The target is a DNA-deoxyinosine glycosylase from Eubacteriales. Its site for a 70-residue helical minibinder comprises a largely nonpolar strand, the loop leading into it, and an adjacent helical stretch rich in acidic residues.

Target sequence: MDGELVCHPFEPVWSPSSQVLILGTMPSLKSRLNQFYYGHPQNRFWPLLARLFACPVPQTSDARRALILDHQLALWDVLMRCTIRGSADSAIRSPTVNPIADLVARCPIRLVVANGQKAGALYRQHVQAQIRLPLVVLPSTSPANARLSLDDLAETWQVIPDCLSS

Starting binder sequence: MKELRDELIAIIKKYSKDSKRGRRLIALAEQFEAQSGLTDENLKVIISILLKKYIRFLKKRAEDEAAANQ

Computed backbone of the complex, before any changes:
């Protein structure tokens, strides 16, 4: 297989109150099929956020959107488009990034969080020069990062509620 | 200005290393230093986290003092 064009199918989740922007690379196939961010049932993102904010694990797109917005977060991904070579093992080529600077201009984002090293690397390479905000790279919530438990992830991801004001 | 930022981070590293929350703050500061050095923007994040921690500490102390006053 030579590669397939993948386009980001979701609008960013944000409000004028958003203070922390969480970025992945590109939604997985499961997320795209399930019509919302981090839709793979084994991805720890939603259980993790529920743990961090002491709330029920959201099960629907509406509940997930509400969790993000209720806690002054914003949610997007680095890539608008890319070519992915091969099967689910993504060798990303020809990346085009989302207009993240435009989003950041609309809300009081004070911290950018990259969910995983690949998102962090793409952000530094293609986006960071446009934006004067701090970046933190956190361990991936992906089921592929199975060595880290939910407790391990919560320890590092706690920086998000720690930095939210009020 | 740079000297004050460096002094603040040194104080955080010296007095916060013995708690999980403190070690997390130190790790964040180290990531910021490696990435771009300490800037006004990333220092604001560090200071806001530190202030939240301190406010939480003051609330705990007030509760303990109230409980001790019979």
């Amino acid at each position: 297989m030579d590669g397939e064009l993948v386009c980001h199918p979701f609008e960013p989740v944000w409000s004028p109150s958003s203070q922390v922007l969480i970025l992945g690379t590109m939604p997985s196939l499961k997320s795209r099929l399930n019509q919302f961010y981090y839709g793979h049932p084994q991805n720890r993102f939603w259980p993790l956020l529920a743990r961090l904010f002491a709330c029920p694990v959201p099960q629907t797109s509406d509940a997930r959107r509400a969790l993000i917005l209720d806690h002054q977060l914003a949610l997007w991904d680095v890539l608008m488009r890319c070519t992915i070579r091969g099967s689910a093992d993504s060798a990303i080529r020809s990346p085009t990034v989302n207009p993240i600077a435009d989003l950041v201009a609309r809300c009081p984002i004070r911290l950018v969080v990259a969910n995983g090293q690949k998102a962090g690397a793409l952000y530094r390479q293609h986006v960071q020069a446009q934006i004067r905000l701090p970046l933190v790279v956190l361990p991936s919530t992906s089921p592929a990062n199975a060595r880290l438990s939910l407790d391990d992830l919560a320890e590092t991801w706690q920086v998000i509620p720690d930095c939210l004001s009020s | 200005m740079k000297e004050l930022r460096d002094e603040l981070i040194a104080i955080i590293k010296k007095y916060s290393k013995d708690s999980k929350r403190g070690r997390r703050l130190i790790a964040l500061a180290e990531q910021f230093e490696a990435q771009s050095g300490l800037t006004d923007e990333n220092l604001k994040v560090i200071i806001s986290i530190l202030l939240k921690k301190y406010i939480r500490f003051l609330k705990k102390r007030a509760e303990d003092e109230a409980a001790a006053n019979q």

All structures and outcomes here come from computation, and none has been measured. Residues numbered up to 70 are the binder's, and those above 100 are the target's.

The predicted affinity of the mutant carrying Lys44Thr and Ile49Lys is severely compromised, and it has no reliable pose. On helix 3, Lys44 has no steady partner, whereas Ile49 rests against Asp162 and Cys163. Partly burying a charge at 49 is the likelier cause.

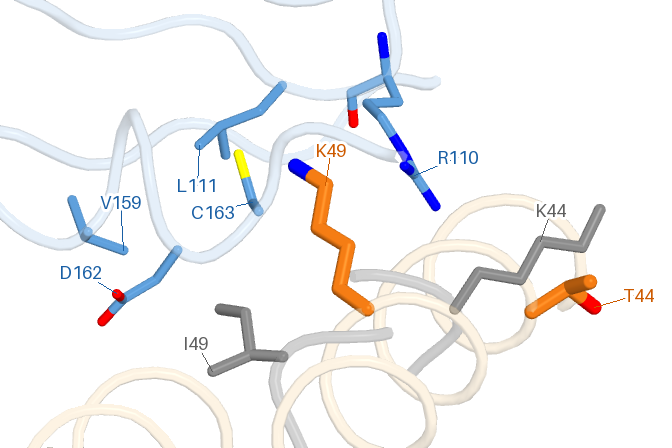
Ile49Lys and Lys44Thr overlaid on the earlier pose near Asp162 and Cys163, with old side chains gray, new ones orange and target residues blue. Each close-up shows one of several predicted models, with close polar atoms joined by dashes; a bond that most other predictions lack is treated as absent in the text.

Per the model, combining Arg24Glu, Glu41Leu, Asn42His and Ile49Tyr greatly impairs recognition, leaving the pose uncertain. Arg24, on helix 2, forms salt bridges with Glu155 and Asp162, which would probably repel glutamate. Tyrosine may also crowd position 49, while the other replacements alter residues beside Pro134.

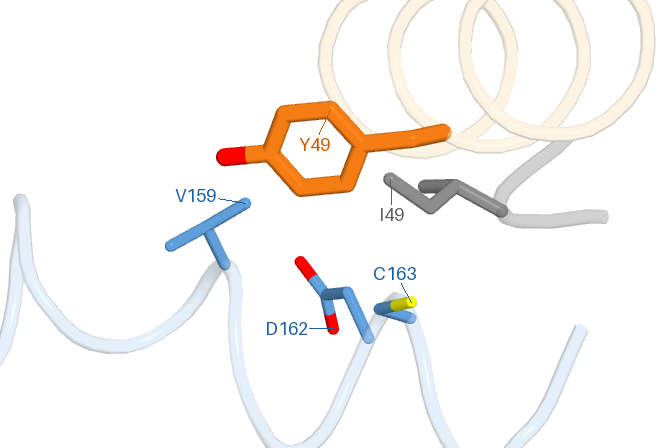
Ile49Tyr near Val159, Asp162 and Cys163.

After Glu41Gln and Lys52Arg, modelled binding is worse than that of the starting design. Glu41 only grazes Arg132 and Pro134, but Lys52 hydrogen-bonds to the backbone of Pro161 and Leu164. Arginine's broader tip may fit there poorly, though no dependable pose confirms this.

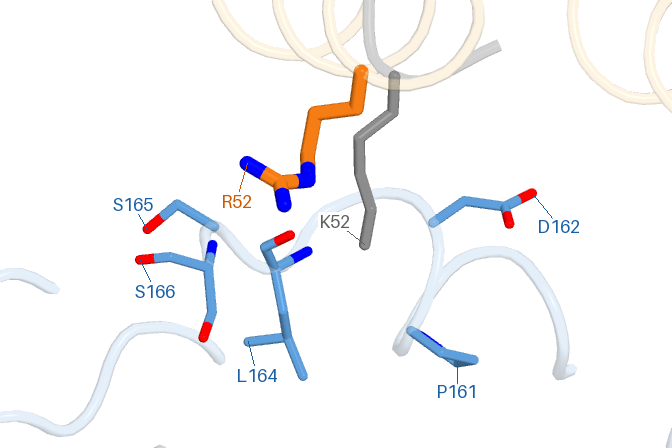
Lys52Arg near Pro161, Asp162 and Leu164.

Swapping in Thr39Ser and Leu50Ala is predicted to give a much stronger binder, which becomes the best design so far. Neither loop position 39 nor helix 3 position 50 steadily touches the target, before or after. The pose shifts, however: Arg21 gains a salt bridge with Glu155, Arg24 leaves Gln158 and Asp162 for Asp152, and Gln31 loses contact with Val136. Smaller side chains may let the binder settle differently, but direct contacts do not explain the gain.

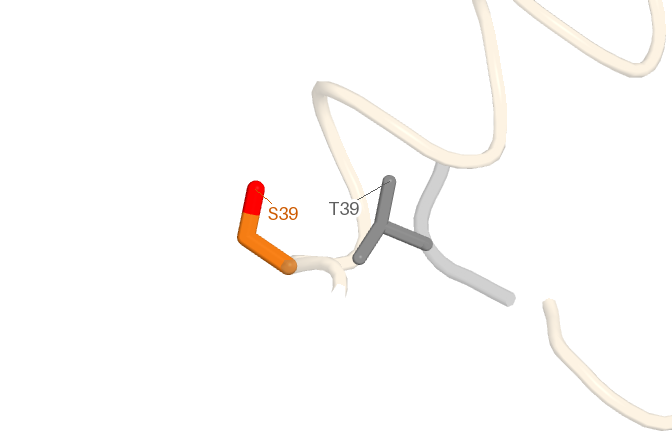
Thr39Ser, with the old binder overlaid on the new pose.

Adding Asn42Ser, Leu43Tyr, Ile47Val and Lys53Gly brings a computed improvement, and all four are carried forward. Ser42 keeps contact with Pro134 but gives up Leu133 and a hydrogen bond to the Arg132 backbone. Gly53 loses lysine's contacts with Glu155 and Val159, while positions 43 and 47 remain without partners. Leu38 newly leans on Arg132, yet these changes, mostly losses, leave the benefit unexplained.

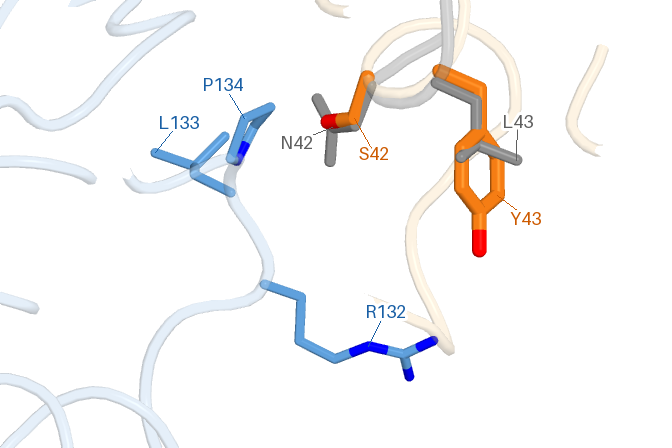
Asn42Ser and Leu43Tyr, shown with Arg132, Leu133 and Pro134.

The mutant with Arg24Ser, Leu28Tyr, Gln31Trp and Ser42Trp is classed as strongly affinity-reducing in prediction, and cannot be placed reliably. Serine cannot reproduce the salt bridges of Arg24 with Asp152 and Glu155. Large rings may also overfill the spaces where Leu28 meets Val136 and Val159, Gln31 meets Val137, and Ser42 meets Pro134.

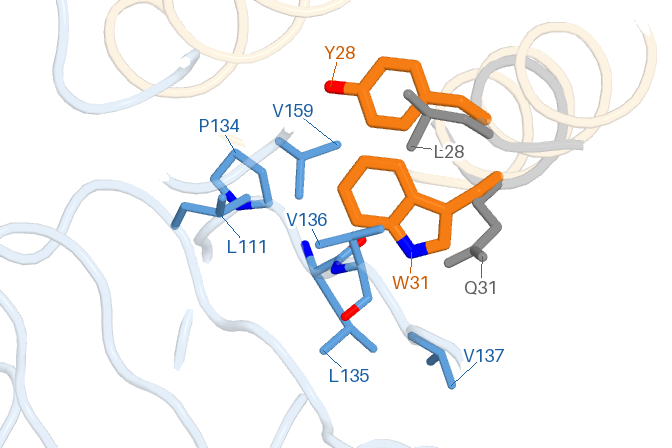
Gln31Trp and Leu28Tyr overlaid on the earlier pose near Val136, Val137 and Val159.

With Gln31Phe, Phe32Tyr, Ile46Ala and Arg56Lys, expected affinity is heavily compromised and no clear pose emerges. Phenylalanine cannot make the hydrogen bond from Gln31 to the Val137 backbone, alanine offers Pro134 less surface, and lysine may reach Asp162 less well than Arg56 does. Phe32 only brushes Leu135, and no single cause is isolated.

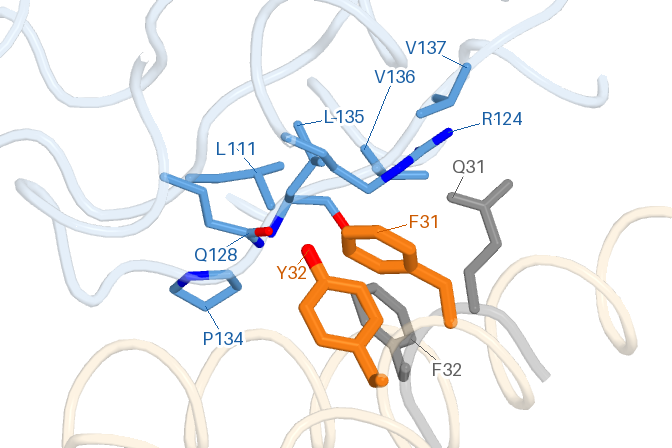
Gln31Phe and Phe32Tyr overlaid on the earlier pose near Leu135 and Val137.

According to the model, Lys20Ala, Leu28Phe, Lys52Glu and Arg56Val together sharply impair recognition. Phe28 adds contacts with Leu138 and Thr156, and Ala20 loses only a marginal one. However, Val56 drops the salt bridge to Asp162, and Glu52 puts a negative charge beside that same aspartate. These electrostatic costs probably outweigh the extra packing.

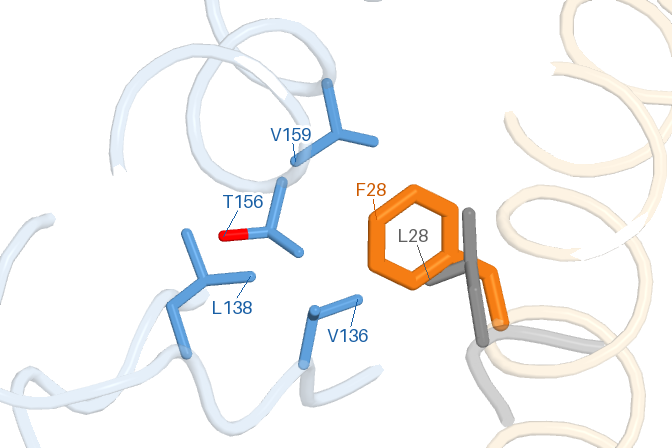
Leu28Phe among Val136, Leu138, Thr156 and Val159.

Predicted binding after Ile46Trp and Arg56Gln is far worse than that of the best design so far. Tryptophan still lies against Pro134, but Gln56 loses both the packing against Gln158 and the salt bridge to Asp162. This points to the long, positive arginine, although a cost from tryptophan cannot be excluded.

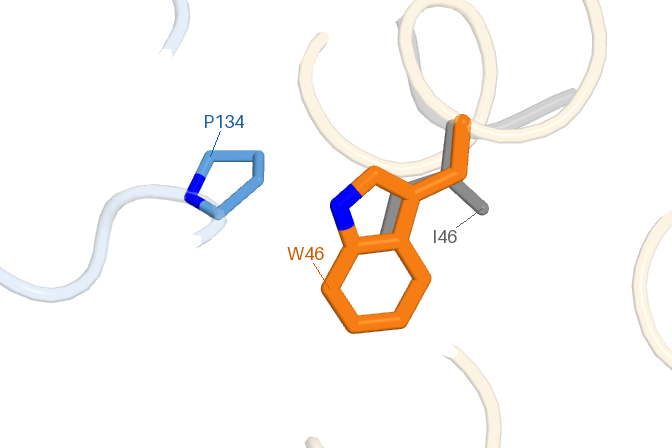
Ile46Trp beside Pro134.

Introducing Ser42Met and Ile46Tyr is expected to leave the binder weaker. Both positions retain Pro134, while Met42 adds Leu133 and Tyr46 hydrogen-bonds to the Leu135 backbone. The added contacts do not account for the decline, though bulk may be awkward against a rigid proline.

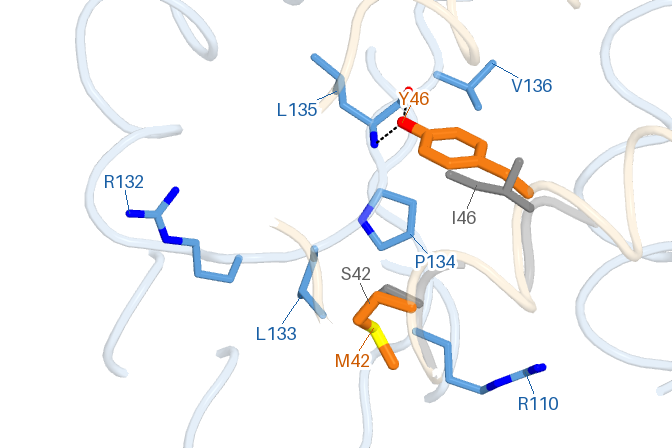
Ser42Met and Ile46Tyr near Leu133, Pro134 and Leu135.

The pair Arg24Gln and Gln31Val is a computed regression from the best design so far. Gln24 touches Thr156 in place of the salt bridges to Asp152 and Glu155. Val31, short and nonpolar, only skims the strand and loses the hydrogen bond to the Val137 backbone. Either loss could contribute.

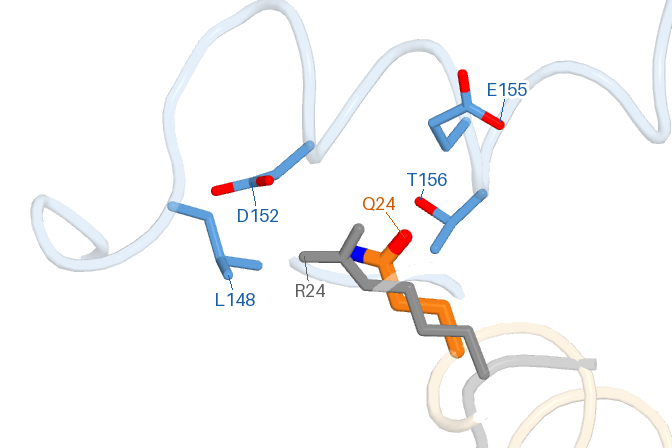
Arg24Gln near Asp152, Glu155 and Thr156.

For Phe32Ile, Gly37Asn, Leu38Tyr and Ser48Asn, the predicted classification is affinity-reducing. In the binder's loop, Tyr38 trades Arg132 for Pro134, and position 37 still just grazes Arg132. Ile32 loses a faint contact with Leu135, while Asn48 gains a hydrogen bond to the Asp162 backbone and touches Ser166. These mixed changes offer no clear cause.

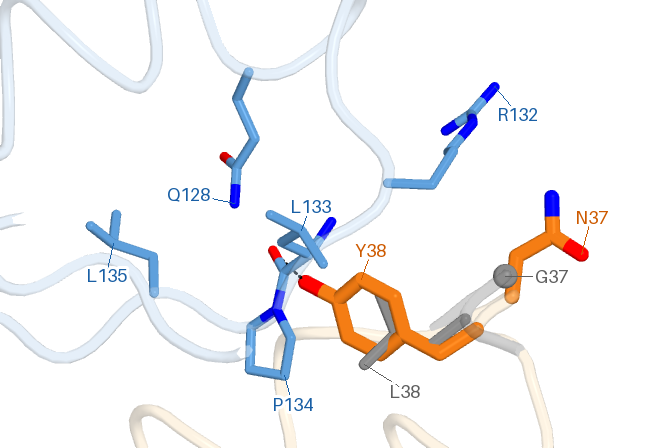
Leu38Tyr and Gly37Asn near Arg132, Leu133 and Pro134.

Modelled affinity with Gln31Trp and Lys52Thr is severely compromised, and the pose is unresolved. The replacements remove the side chains that hydrogen-bond to Val137 on the strand and to Asp162 and Ser165 near the target's C-terminus, plausibly loosening two separate parts of the interface.

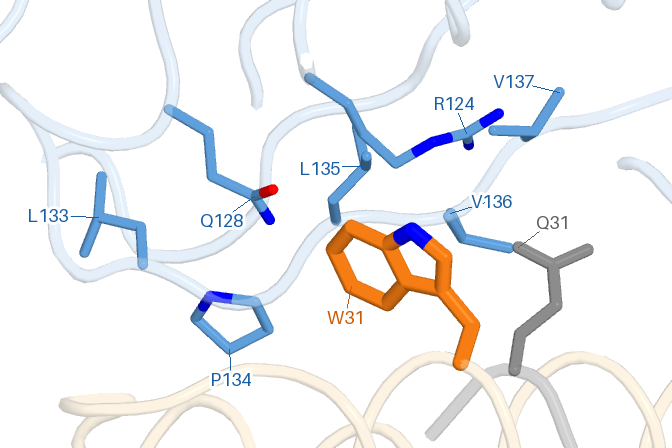
Gln31Trp overlaid on the earlier pose near Leu135, Val136 and Val137.

In the model, Gln31Met, Gly37Glu, Ser42Phe and Lys52Asn greatly impair recognition, with no trustworthy placement. Methionine is about glutamine's size but lacks its amide, and asparagine may be too short to lie along Asp162. The ring beside Pro134 or the loss of a flexible loop glycine could add to the cost.

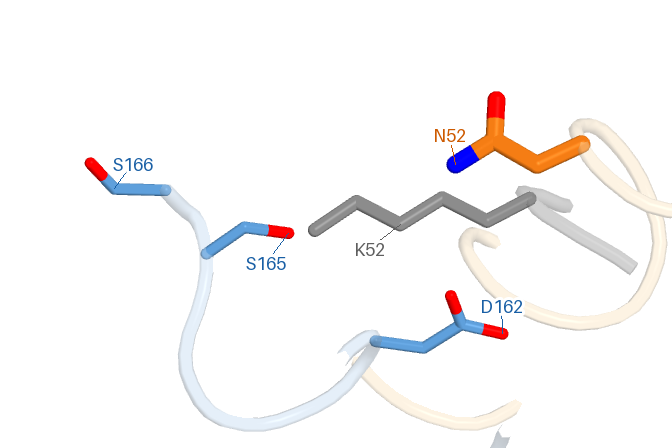
Lys52Asn overlaid on the earlier pose near Asp162, Ser165 and Ser166.

Following Leu28Phe, Glu41Asp, Lys52Leu and Arg56Leu, computed binding falls far below that of the best design so far, and the pose is uncertain. Glu41 is peripheral, and phenylalanine at 28 has found room before. Suspicion therefore falls on the removal of both positive partners of Asp162.

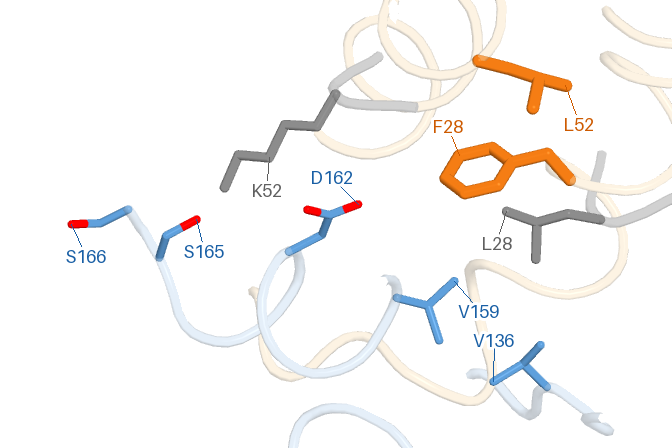
Lys52Leu and Leu28Phe overlaid on the earlier pose near Val136, Val159 and Asp162.

Swapping in Arg24Met, Leu28Val, Gln35His and Lys52Met is predicted to give about as good a binder, and the mutant is not carried forward. Met24 lies along Asp152, Glu155 and Thr156, and Met52 along Asp162, suggesting that long, flexible side chains can partly substitute for charged ones. His35 preserves glutamine's hydrogen bond to the Leu135 backbone. Val28 exchanges Val136 and Val159 for Thr156, perhaps offset by new contacts of Gln31 with Val136 and Phe32 with Leu111.

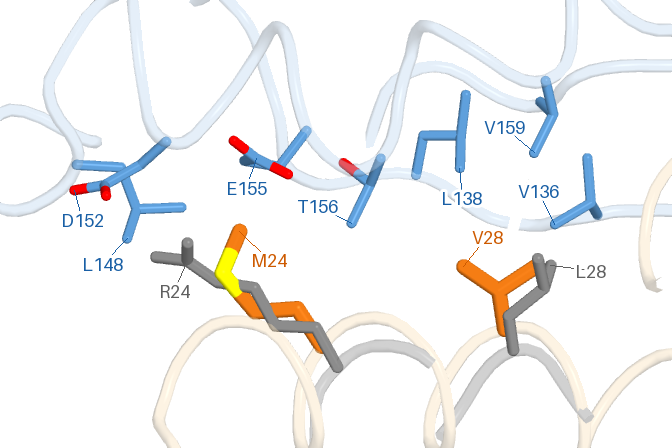
Arg24Met and Leu28Val near Asp152, Glu155, Thr156 and Val159.

The best design overall carries Thr39Ser, Asn42Ser, Leu43Tyr, Ile47Val, Leu50Ala and Lys53Gly. It has a confidently modelled interface and is predicted to bind far better than the start.

Final binder sequence: MKELRDELIAIIKKYSKDSKRGRRLIALAEQFEAQSGLSDESYKVIVSIALKGYIRFLKKRAEDEAAANQ

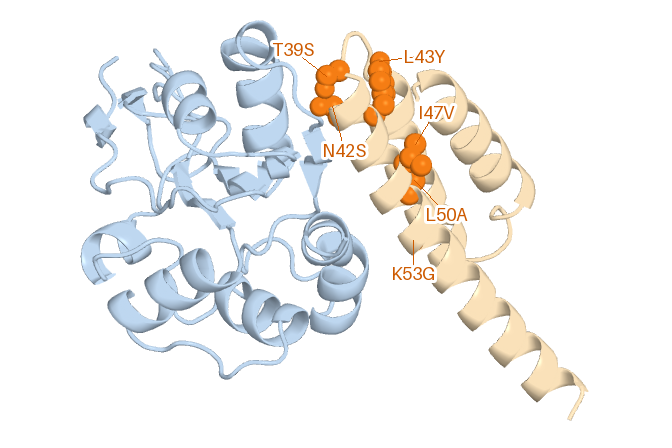
The final complex, with the target pale blue, the binder pale orange and side chains that differ from the start as orange spheres.

The predictions favor a nonpolar center flanked by hydrogen bonds and positive charges. Leu28 and Ile49 together cover Leu111, Val136, Val159 and Cys163, while Leu38, Ser42 and Ile46 fit against the loop ending at Pro134. The strand's backbone calls for hydrogen-bonding side chains: glutamine at 31, and glutamine or possibly histidine at 35. Along the acidic stretch, Arg21 and Arg24 engage Glu155, Arg24 also reaches Asp152, and Lys52 and Arg56 meet Asp162. Methionine is tolerated at 24 and 52 in one combination, whereas every mutant replacing Arg56 or Gln31 fares worse.

The predictions disfavor acidic residues at 24 or 52, lysine or tyrosine at 49, and bulky side chains at 31, 42 or 46. The gains come with mostly smaller side chains at or outside the edge of the interface. Because every mutant combines replacements, each preference at a single position remains an inference.